# Binding a strand edge on a recombinase catalytic domain

An exposed β-strand offers backbone hydrogen bonds to almost any strand that can lie beside it. The chemical problem is to make that pairing specific, with side chains that suit the surrounding surface. Here the strand is flanked by helices that mix lysine, arginine and glutamate with aromatic and aliphatic groups. The target is a resolvase/invertase-type recombinase catalytic domain-containing protein from Brevibacillus laterosporus.

Target sequence: MMDDIHIYLPNGMRVVIVEPTDRFERMEFAFKGCLQERKWHGWSTISSCGISDINITKLDKYINKMICGLITRYEHKLKEKQANIQLQAKYHGKVLTELELQMIRENKINSNGEIMK

Starting minibinder, 92 residues: GGYIEINILYKDKNGKEQQGLAIIDKSDPEMKEKIKRAIKIGKRIKERYGKDSIKSIDITYKNMLPSPEEVKEIYKEAVKNGIDPKKIIIRV

A model of the two together, with the target as the first chain:
Amino acid sequence: MMDDIHIYLPNGMRVVIVEPTDRFERMEFAFKGCLQERKWHGWSTISSCGISDINITKLDKYINKMICGLITRYEHKLKEKQANIQLQAKYHGKVLTELELQMIRENKINSNGEIMK
Amino acid sequence: GGYIEINILYKDKNGKEQQGLAIIDKSDPEMKEKIKRAIKIGKRIKERYGKDSIKSIDITYKNMLPSPEEVKEIYKEAVKNGIDPKKIIIRV
């Protein structure tokens, strides 16, 4: 049984490497990395990455790719969240007139009344 | 040297995003079997968490290129295991 491994990231998050506890994960993965963010009372897991095959001569490659994969997915989801906030602020609740709808169909303005580029 | 990364992006039973990762060297004599095994992990994920749980299976070739035959075999293996071929992303 492996003790947990904690790797701290510059942004204050961490990756905790653990043995899988789920029955499916134990059958398929040798270990997994859990990306965690700091909460007031501890750490909360955002996502995980399981490693399916371990070659001890390739361990550093697996760990590096696991960390990169977790961070890349986190940054992508953060960008999606930011884009959704921006879209809500700009478009949610917009009530189009018939004239505005016709101009959108003609590709002249967007639903917020701005000229299309 | 050349190698292959296989990343299975999926959602677990709680809707949380998960990844499964395998790295296979070009020189690995079991390379083809390990690729098939990774695709079979996708089948088991689908069976465990539902067919919509799999978001993608990314197969990335680093410092090497797949042959057309290798690409065809990947899609054939995916179909054999009930994986939507549109979920397979081959990157070079």

All complexes described here are computer models, and every binding outcome is a prediction drawn from them rather than a measurement.

In the starting design, the binder's second strand pairs through Gln19 and Leu21 with the target's Ser48, Gly50 and Ser52. Side chains from its first two strands reach the target's Lys58, Lys61, Tyr62, Lys65 and Arg73, while its first helix covers the target's Phe24. Each mutant is made from the current lead, initially this design, and compared with it.

## I23L and D25K

Changing Ile23 to leucine and Asp25 to lysine, both in the second strand, gives a poorer predicted binder. Leucine keeps contact with the target's Lys61 and Tyr62 but loses Lys65. The new lysine replaces a salt bridge to the target's Lys58 with a close approach of like charges. Either change could be responsible, and neither is kept.

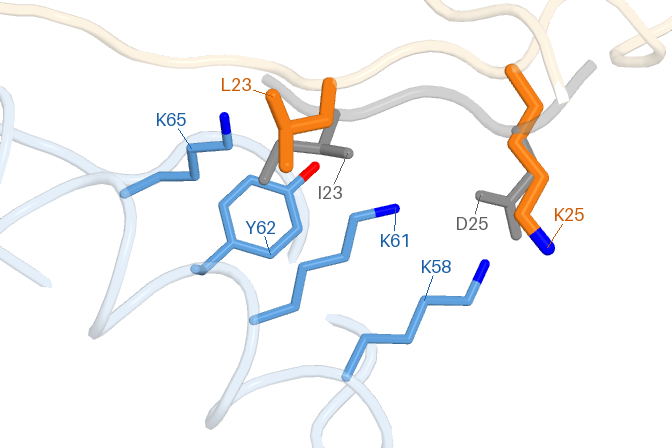
I23L and D25K with the target's Lys58, Lys61, Tyr62 and Lys65, showing old side chains in gray, new ones in orange and target residues in blue. These views use one predicted model apiece and draw its polar contacts as dashes; the text goes by what most predictions agree on, which may be fewer bonds.

## A22K and I41K

With lysines replacing Ala22 in the second strand and Ile41 in the first helix, the mutant ranks better and becomes the current lead. Ile41 only grazed the target, whereas Lys41 lies against the target's Glu28 and hydrogen-bonds to its backbone and to Ser52. Lys22 stays peripheral, and the binder's Leu21 loses its hydrogen bonds to Ser52. The contacts point toward Lys41, but the two mutations are not separated.

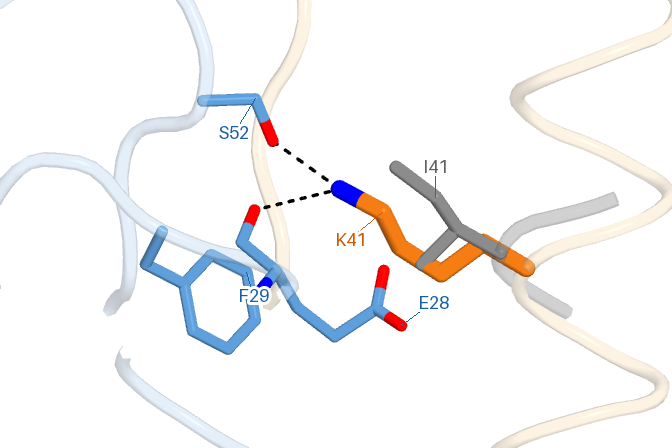
I41K with the target's Glu28, Phe29 and Ser52.

## L9F

L9F, in the first strand, is predicted to be damaging. Phenylalanine rests against the target's Arg73, as leucine does, while the binder's Gln19 loses a hydrogen bond to the backbone of the target's Gly69. Aromatic rings often pair well with arginine, so the contacts offer no clear explanation. Leucine stays.

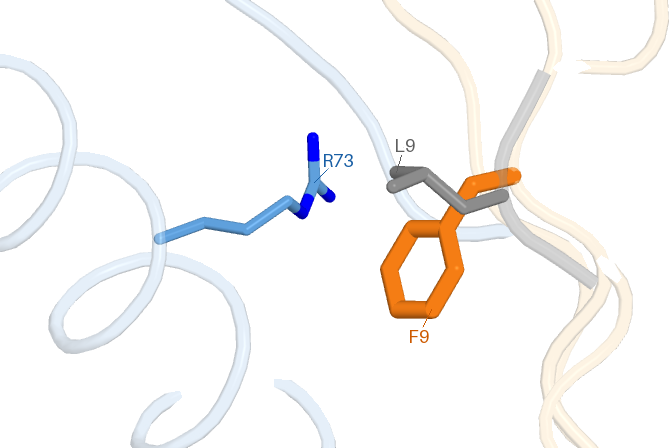
L9F beside the target's Arg73.

## L21F and I23D

The second-strand pair L21F and I23D is predicted to bind far worse and is discarded. Phe21 maintains strand pairing and touches the target's Ile51, Tyr62 and Lys65. Asp23 forms a salt bridge with the target's Lys61, but gives up contact with Lys65 and a backbone hydrogen bond to Tyr62. A charge pair may be poor compensation for lost hydrocarbon packing, although the bulkier ring could also contribute.

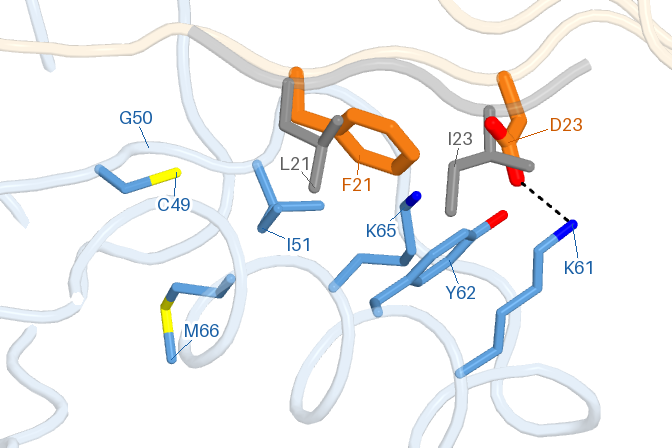
L21F and I23D with the target's Ile51, Lys61, Tyr62 and Lys65.

## Y3Q and L21D

Combining Y3Q in the first strand with L21D in the second ranks far worse, and the lead is unchanged. In the lead, Tyr3 contacts the target's Lys61 and hydrogen-bonds to Lys65, while Leu21 nestles against Ile51 and Lys65. The mutant cannot be placed reliably on the target. Burying a carboxylate at position 21 is a plausible cost, but losing the tyrosine may matter too.

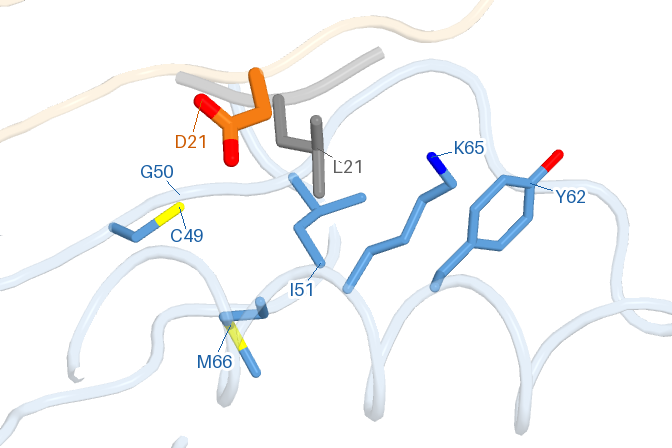
L21D with the target's Gly50, Ile51, Tyr62 and Lys65.

## E17K

Reversing the charge of Glu17, in the second strand, produces a far poorer predicted binder. The glutamate forms a salt bridge with the target's Arg73, and its backbone pairs with Ser48. With lysine, the model finds no dependable binding arrangement. Repulsion from the target's Arg73 and nearby Lys77 is the likely reason, and the glutamate is retained.

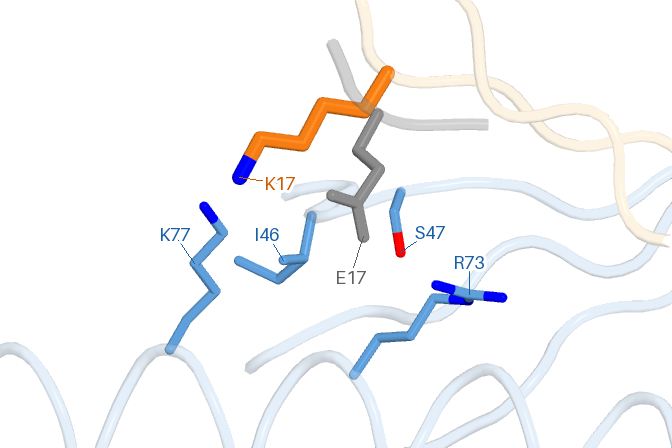
E17K with the target's Ser47, Arg73 and Lys77.

## K26I

The loop mutation K26I is predicted to be tolerated, leaving the ranking about the same. Neither side chain makes lasting contact with the target, which probably explains why exchanging charge for hydrocarbon matters so little. It is not carried forward.

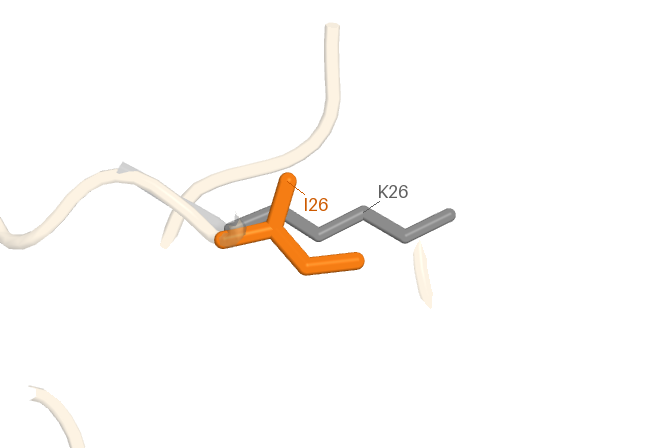
K26I, with no target residue close enough to be drawn.

## E5D and D25N

E5D in the first strand and D25N in the second together rank about level with the lead, which stays in place. The shorter Asp5 preserves a salt bridge to the target's Lys65, while neutral Asn25 loses the one to Lys58. That bridge therefore looks dispensable, unless other shifts compensate, such as the renewed backbone pairing of the binder's Leu21 with the target's Ser52.

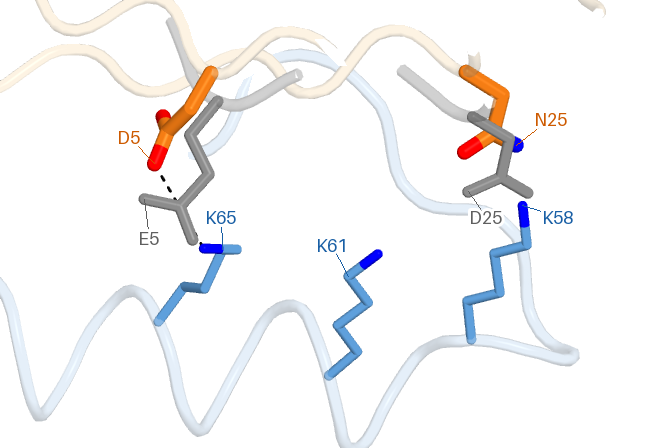
E5D and D25N with the target's Lys58, Lys61 and Lys65.

## K16H

Histidine in place of Lys16, in the second strand, is predicted to bind worse and is set aside. Lysine donates a hydrogen bond to the backbone of the target's Thr45, whereas histidine makes no persistent contact, perhaps for lack of reach. The hydrogen bond from the binder's Gln19 to the target's Gly69 also disappears.

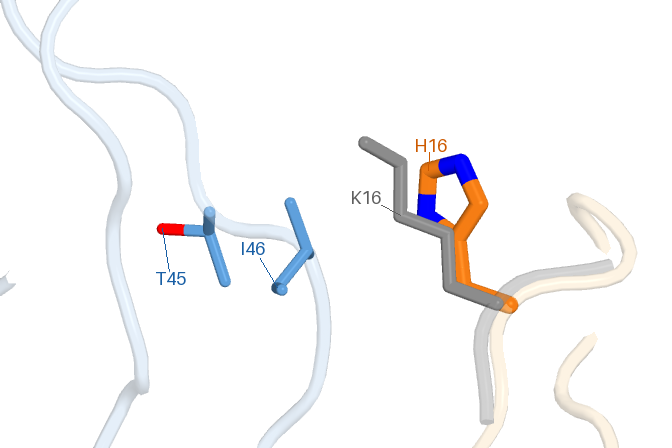
K16H near the target's Thr45 and Ile46.

## Q19A

Trimming Gln19 to alanine, in the middle of the paired strand, is predicted to be advantageous, and this mutant takes over as the current lead. Alanine keeps the backbone bonds to the target's Ser48 and Gly50 and the contact with Cys49, giving up the hydrogen bond to Gly69. Nearby, the binder's Glu17 gains contact with the target's Ser47, and Leu21 with Met66. A small side chain may let the surfaces settle closer. Evidently the Gly69 bond is not essential, so its loss is a weak explanation for L9F and K16H.

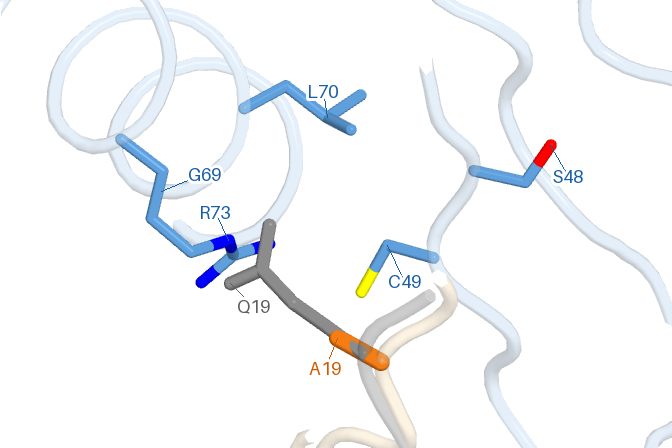
Q19A with the target's Ser48, Cys49 and Gly69.

## L9K and G20K

Lysines at Leu9 in the first strand and Gly20 in the second are predicted to be severely damaging, and both are dropped. No trustworthy complex emerges. Lys9 would put positive charge where leucine meets the target's Arg73, and Lys20 would add a long side chain where glycine skims the target's Phe29 and Gly50. Repulsion and crowding are both plausible.

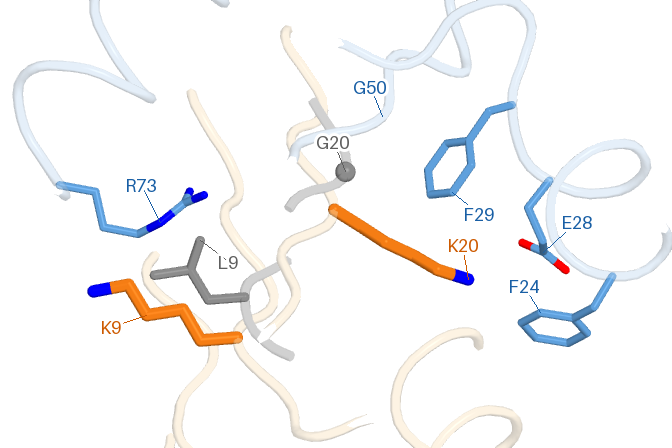
G20K and L9K with the target's Phe29, Gly50 and Arg73.

## K22W and I23F

The adjacent second-strand mutations K22W and I23F rank far worse and are not adopted. Trp22 engages the target's Phe29 and Ser52 more fully than lysine does. However, Phe23 loses contact with the target's Lys61 and the backbone hydrogen bond to Tyr62, and the binder's Leu21 withdraws from Tyr62 and Met66. The added bulk seems to disturb the existing fit, though neither ring can be singled out.

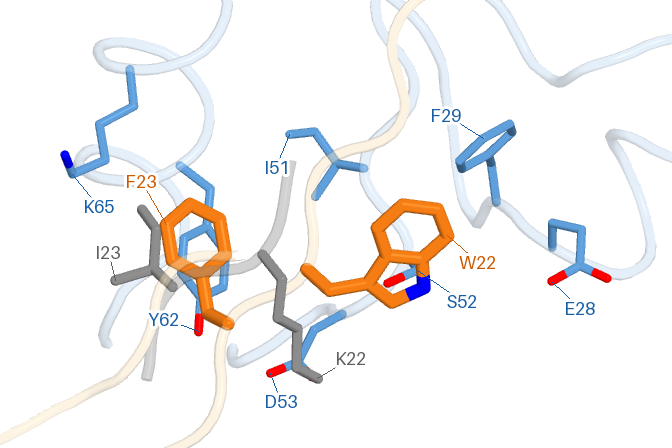
I23F and K22W with the target's Phe29, Ser52, Tyr62 and Lys65.

## L9W

Tryptophan at position 9 makes a poorer predicted binder, so leucine remains. The indole still meets the target's Arg73, but the binder's Glu17 loses contact with Ser47 and its Lys41 loses the hydrogen bond to Glu28. A new salt bridge joins the binder's Asp25 to the target's Lys61. Taken with L9F, this suggests that an aromatic ring fits here less well than leucine.

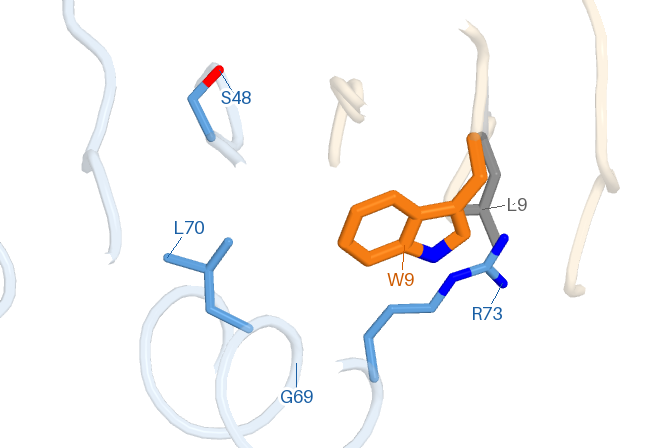
L9W with the target's Ser48, Leu70 and Arg73.

## E5S and E17L

A mutant carrying E5S and E17L is predicted to bind far worse, and the lead stands. Ser5 still touches the target's Lys65 and Leu17 touches Arg73, but the salt bridges to Lys65, Arg73 and Lys77 are gone, as is the backbone pairing of position 17 with Ser48. Touching these basic residues appears to be no substitute for complementing their charge. The result agrees with E17K, although E5S may share the cost.

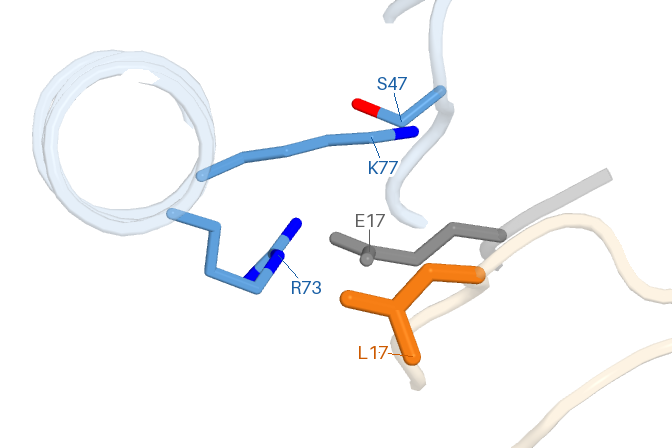
E17L with the target's Ser47, Arg73 and Lys77.

## L9A

Shortening Leu9 to alanine ranks far worse and is rejected. Alanine no longer reaches the target's Arg73, and the binder's Glu17 loses its salt bridges to Arg73 and Lys77 along with its contact with Ser47. Leucine may brace the arginine so that the charges can meet. The series at this position favors a medium-sized aliphatic side chain.

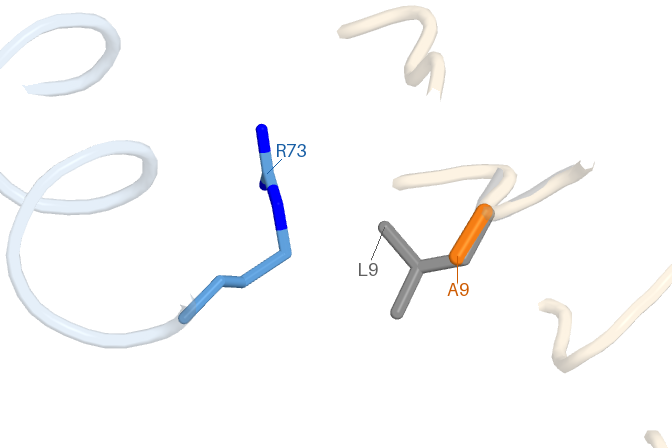
L9A beside the target's Arg73.

## L21K

On its own, L21K is predicted to be highly damaging, and Leu21 is kept. Lysine preserves strand pairing and touches the target's Cys49, but abandons Tyr62, Lys65 and Met66. The binder's Ile23 also loses its hold on the target's Lys61 and its hydrogen bond to Tyr62. Despite a new salt bridge from the binder's Lys22 to the target's Asp53, a charged group seems ill suited to this largely nonpolar recess.

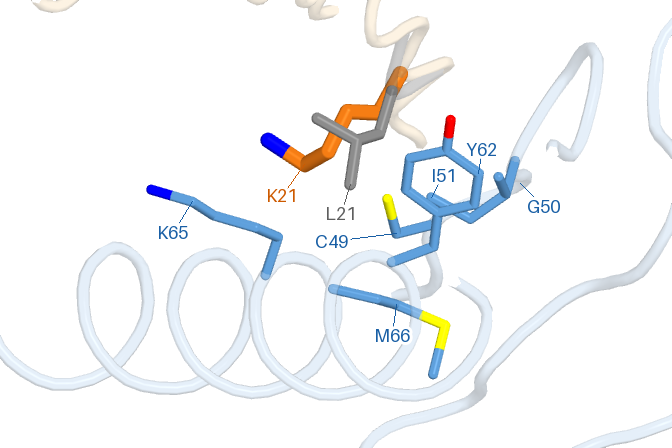
L21K with the target's Cys49, Tyr62, Lys65 and Met66.

## N7F and K13R

N7F in the first strand, together with K13R in a loop, yields a much poorer predicted binder that is not pursued. Asn7 only brushes the target's Arg73, while Phe7 lies against Gly69. Lys13 has a marginal contact with the target's Asp22, which arginine does not keep. These modest differences do not explain so large a decline.

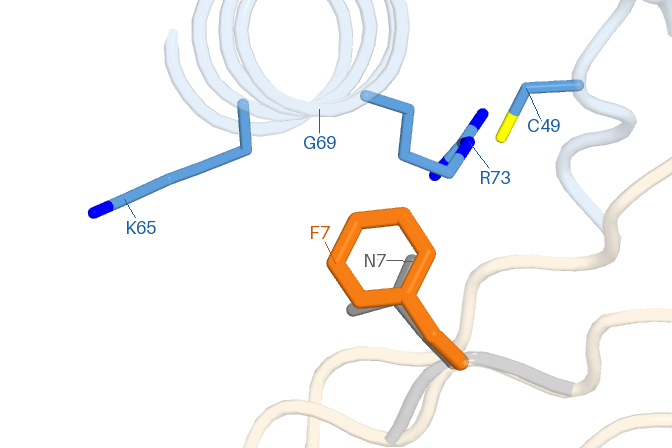
N7F with the target's Cys49, Lys65, Gly69 and Arg73.

## K22S

Serine at position 22 ranks worse, leaving lysine in place. Lys22 only skirts the target's Ser52 and Tyr62, whereas serine hydrogen-bonds to Ser52, and the binder's Leu21 regains backbone pairing there. The binder's Glu17 loses contact with the target's Ser47, but the cause of the decline is unclear. Extra hydrogen bonds do not guarantee a better prediction.

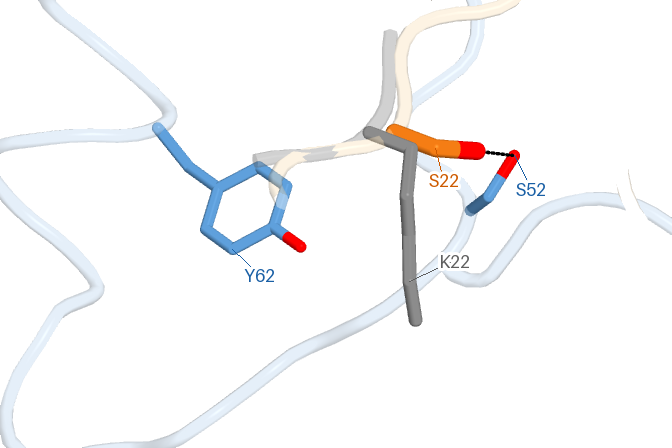
K22S with the target's Ser52 and Tyr62.

## Q18F

Replacing Gln18 with phenylalanine, in the second strand, gives a better predicted binder and a new lead. Glutamine makes only glancing contact with the target's Glu25, Lys32 and Ser48. The ring settles against these residues and against Phe29, Cys49 and Gly50. The binder's Leu21 also gains contact with the target's Cys49, and Lys41 with Phe29, although Glu17 loses Ser47. Phenylalanine probably fills an underused hollow beside the paired strands.

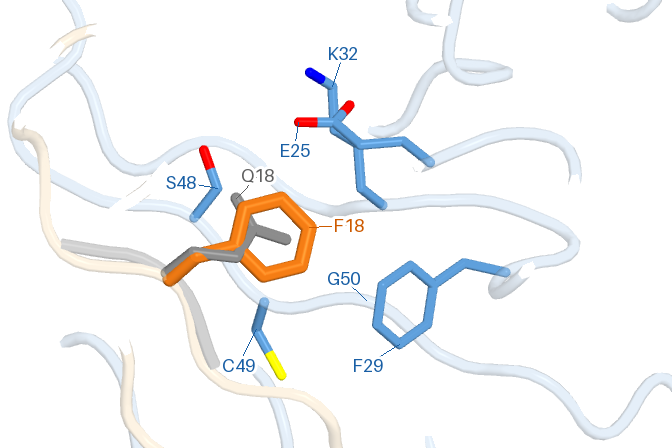
Q18F with the target's Glu25, Phe29, Lys32, Ser48, Cys49 and Gly50.

## The resulting design

The best design overall carries Q18F, Q19A, A22K and I41K. It is predicted to bind far better than the starting design, and its interface is modelled with confidence.

Final sequence: GGYIEINILYKDKNGKEFAGLKIIDKSDPEMKEKIKRAIKKGKRIKERYGKDSIKSIDITYKNMLPSPEEVKEIYKEAVKNGIDPKKIIIRV

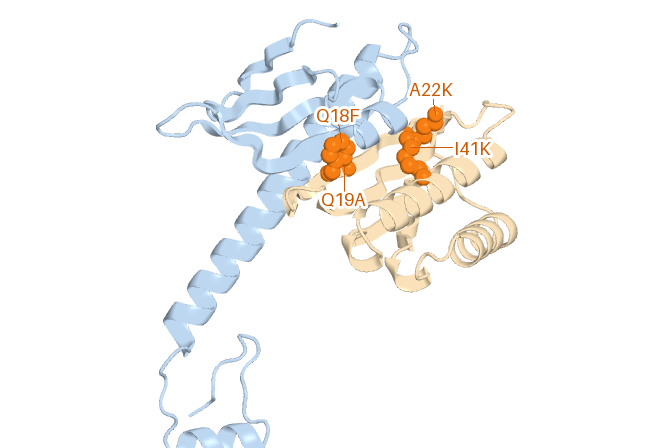
The whole final complex, with the target in pale blue, the binder in pale orange and side chains that differ from the start as orange spheres.

## What this target wants from a binder

The predictions favor a strand that pairs with the target's Ser48 and Gly50 through binder positions 17, 19 and 21, with side chains sized to each face. Position 18 suits an aromatic ring beside the target's Phe29, position 19 a small residue against Cys49, and position 21 leucine among Ile51, Tyr62, Lys65 and Met66. Ile23 and Gly20 are best retained, although they are changed only alongside other residues.

At the target's Arg73 and Lys77, the models favor glutamate at binder position 17, supported by leucine at position 9. Lysine is preferred at position 16, and the lysines at 22 and 41 are advantageous as a pair. The binder's Tyr3 lies along the target's Lys61 and Lys65, while its Arg44 pairs with Glu28 and its Ile45, Arg48 and Tyr49 cover Phe24, though the individual value of these contacts is untested. Position 26 appears permissive, as does the pairing of Asp5 with Asn25.

The predictions argue against positive charge facing the target's basic helices, charged groups at position 21, and either aromatic bulk or a mere methyl group at position 9. A new hydrogen bond or salt bridge is unlikely to help if it comes at the expense of the nonpolar fit around the paired strand.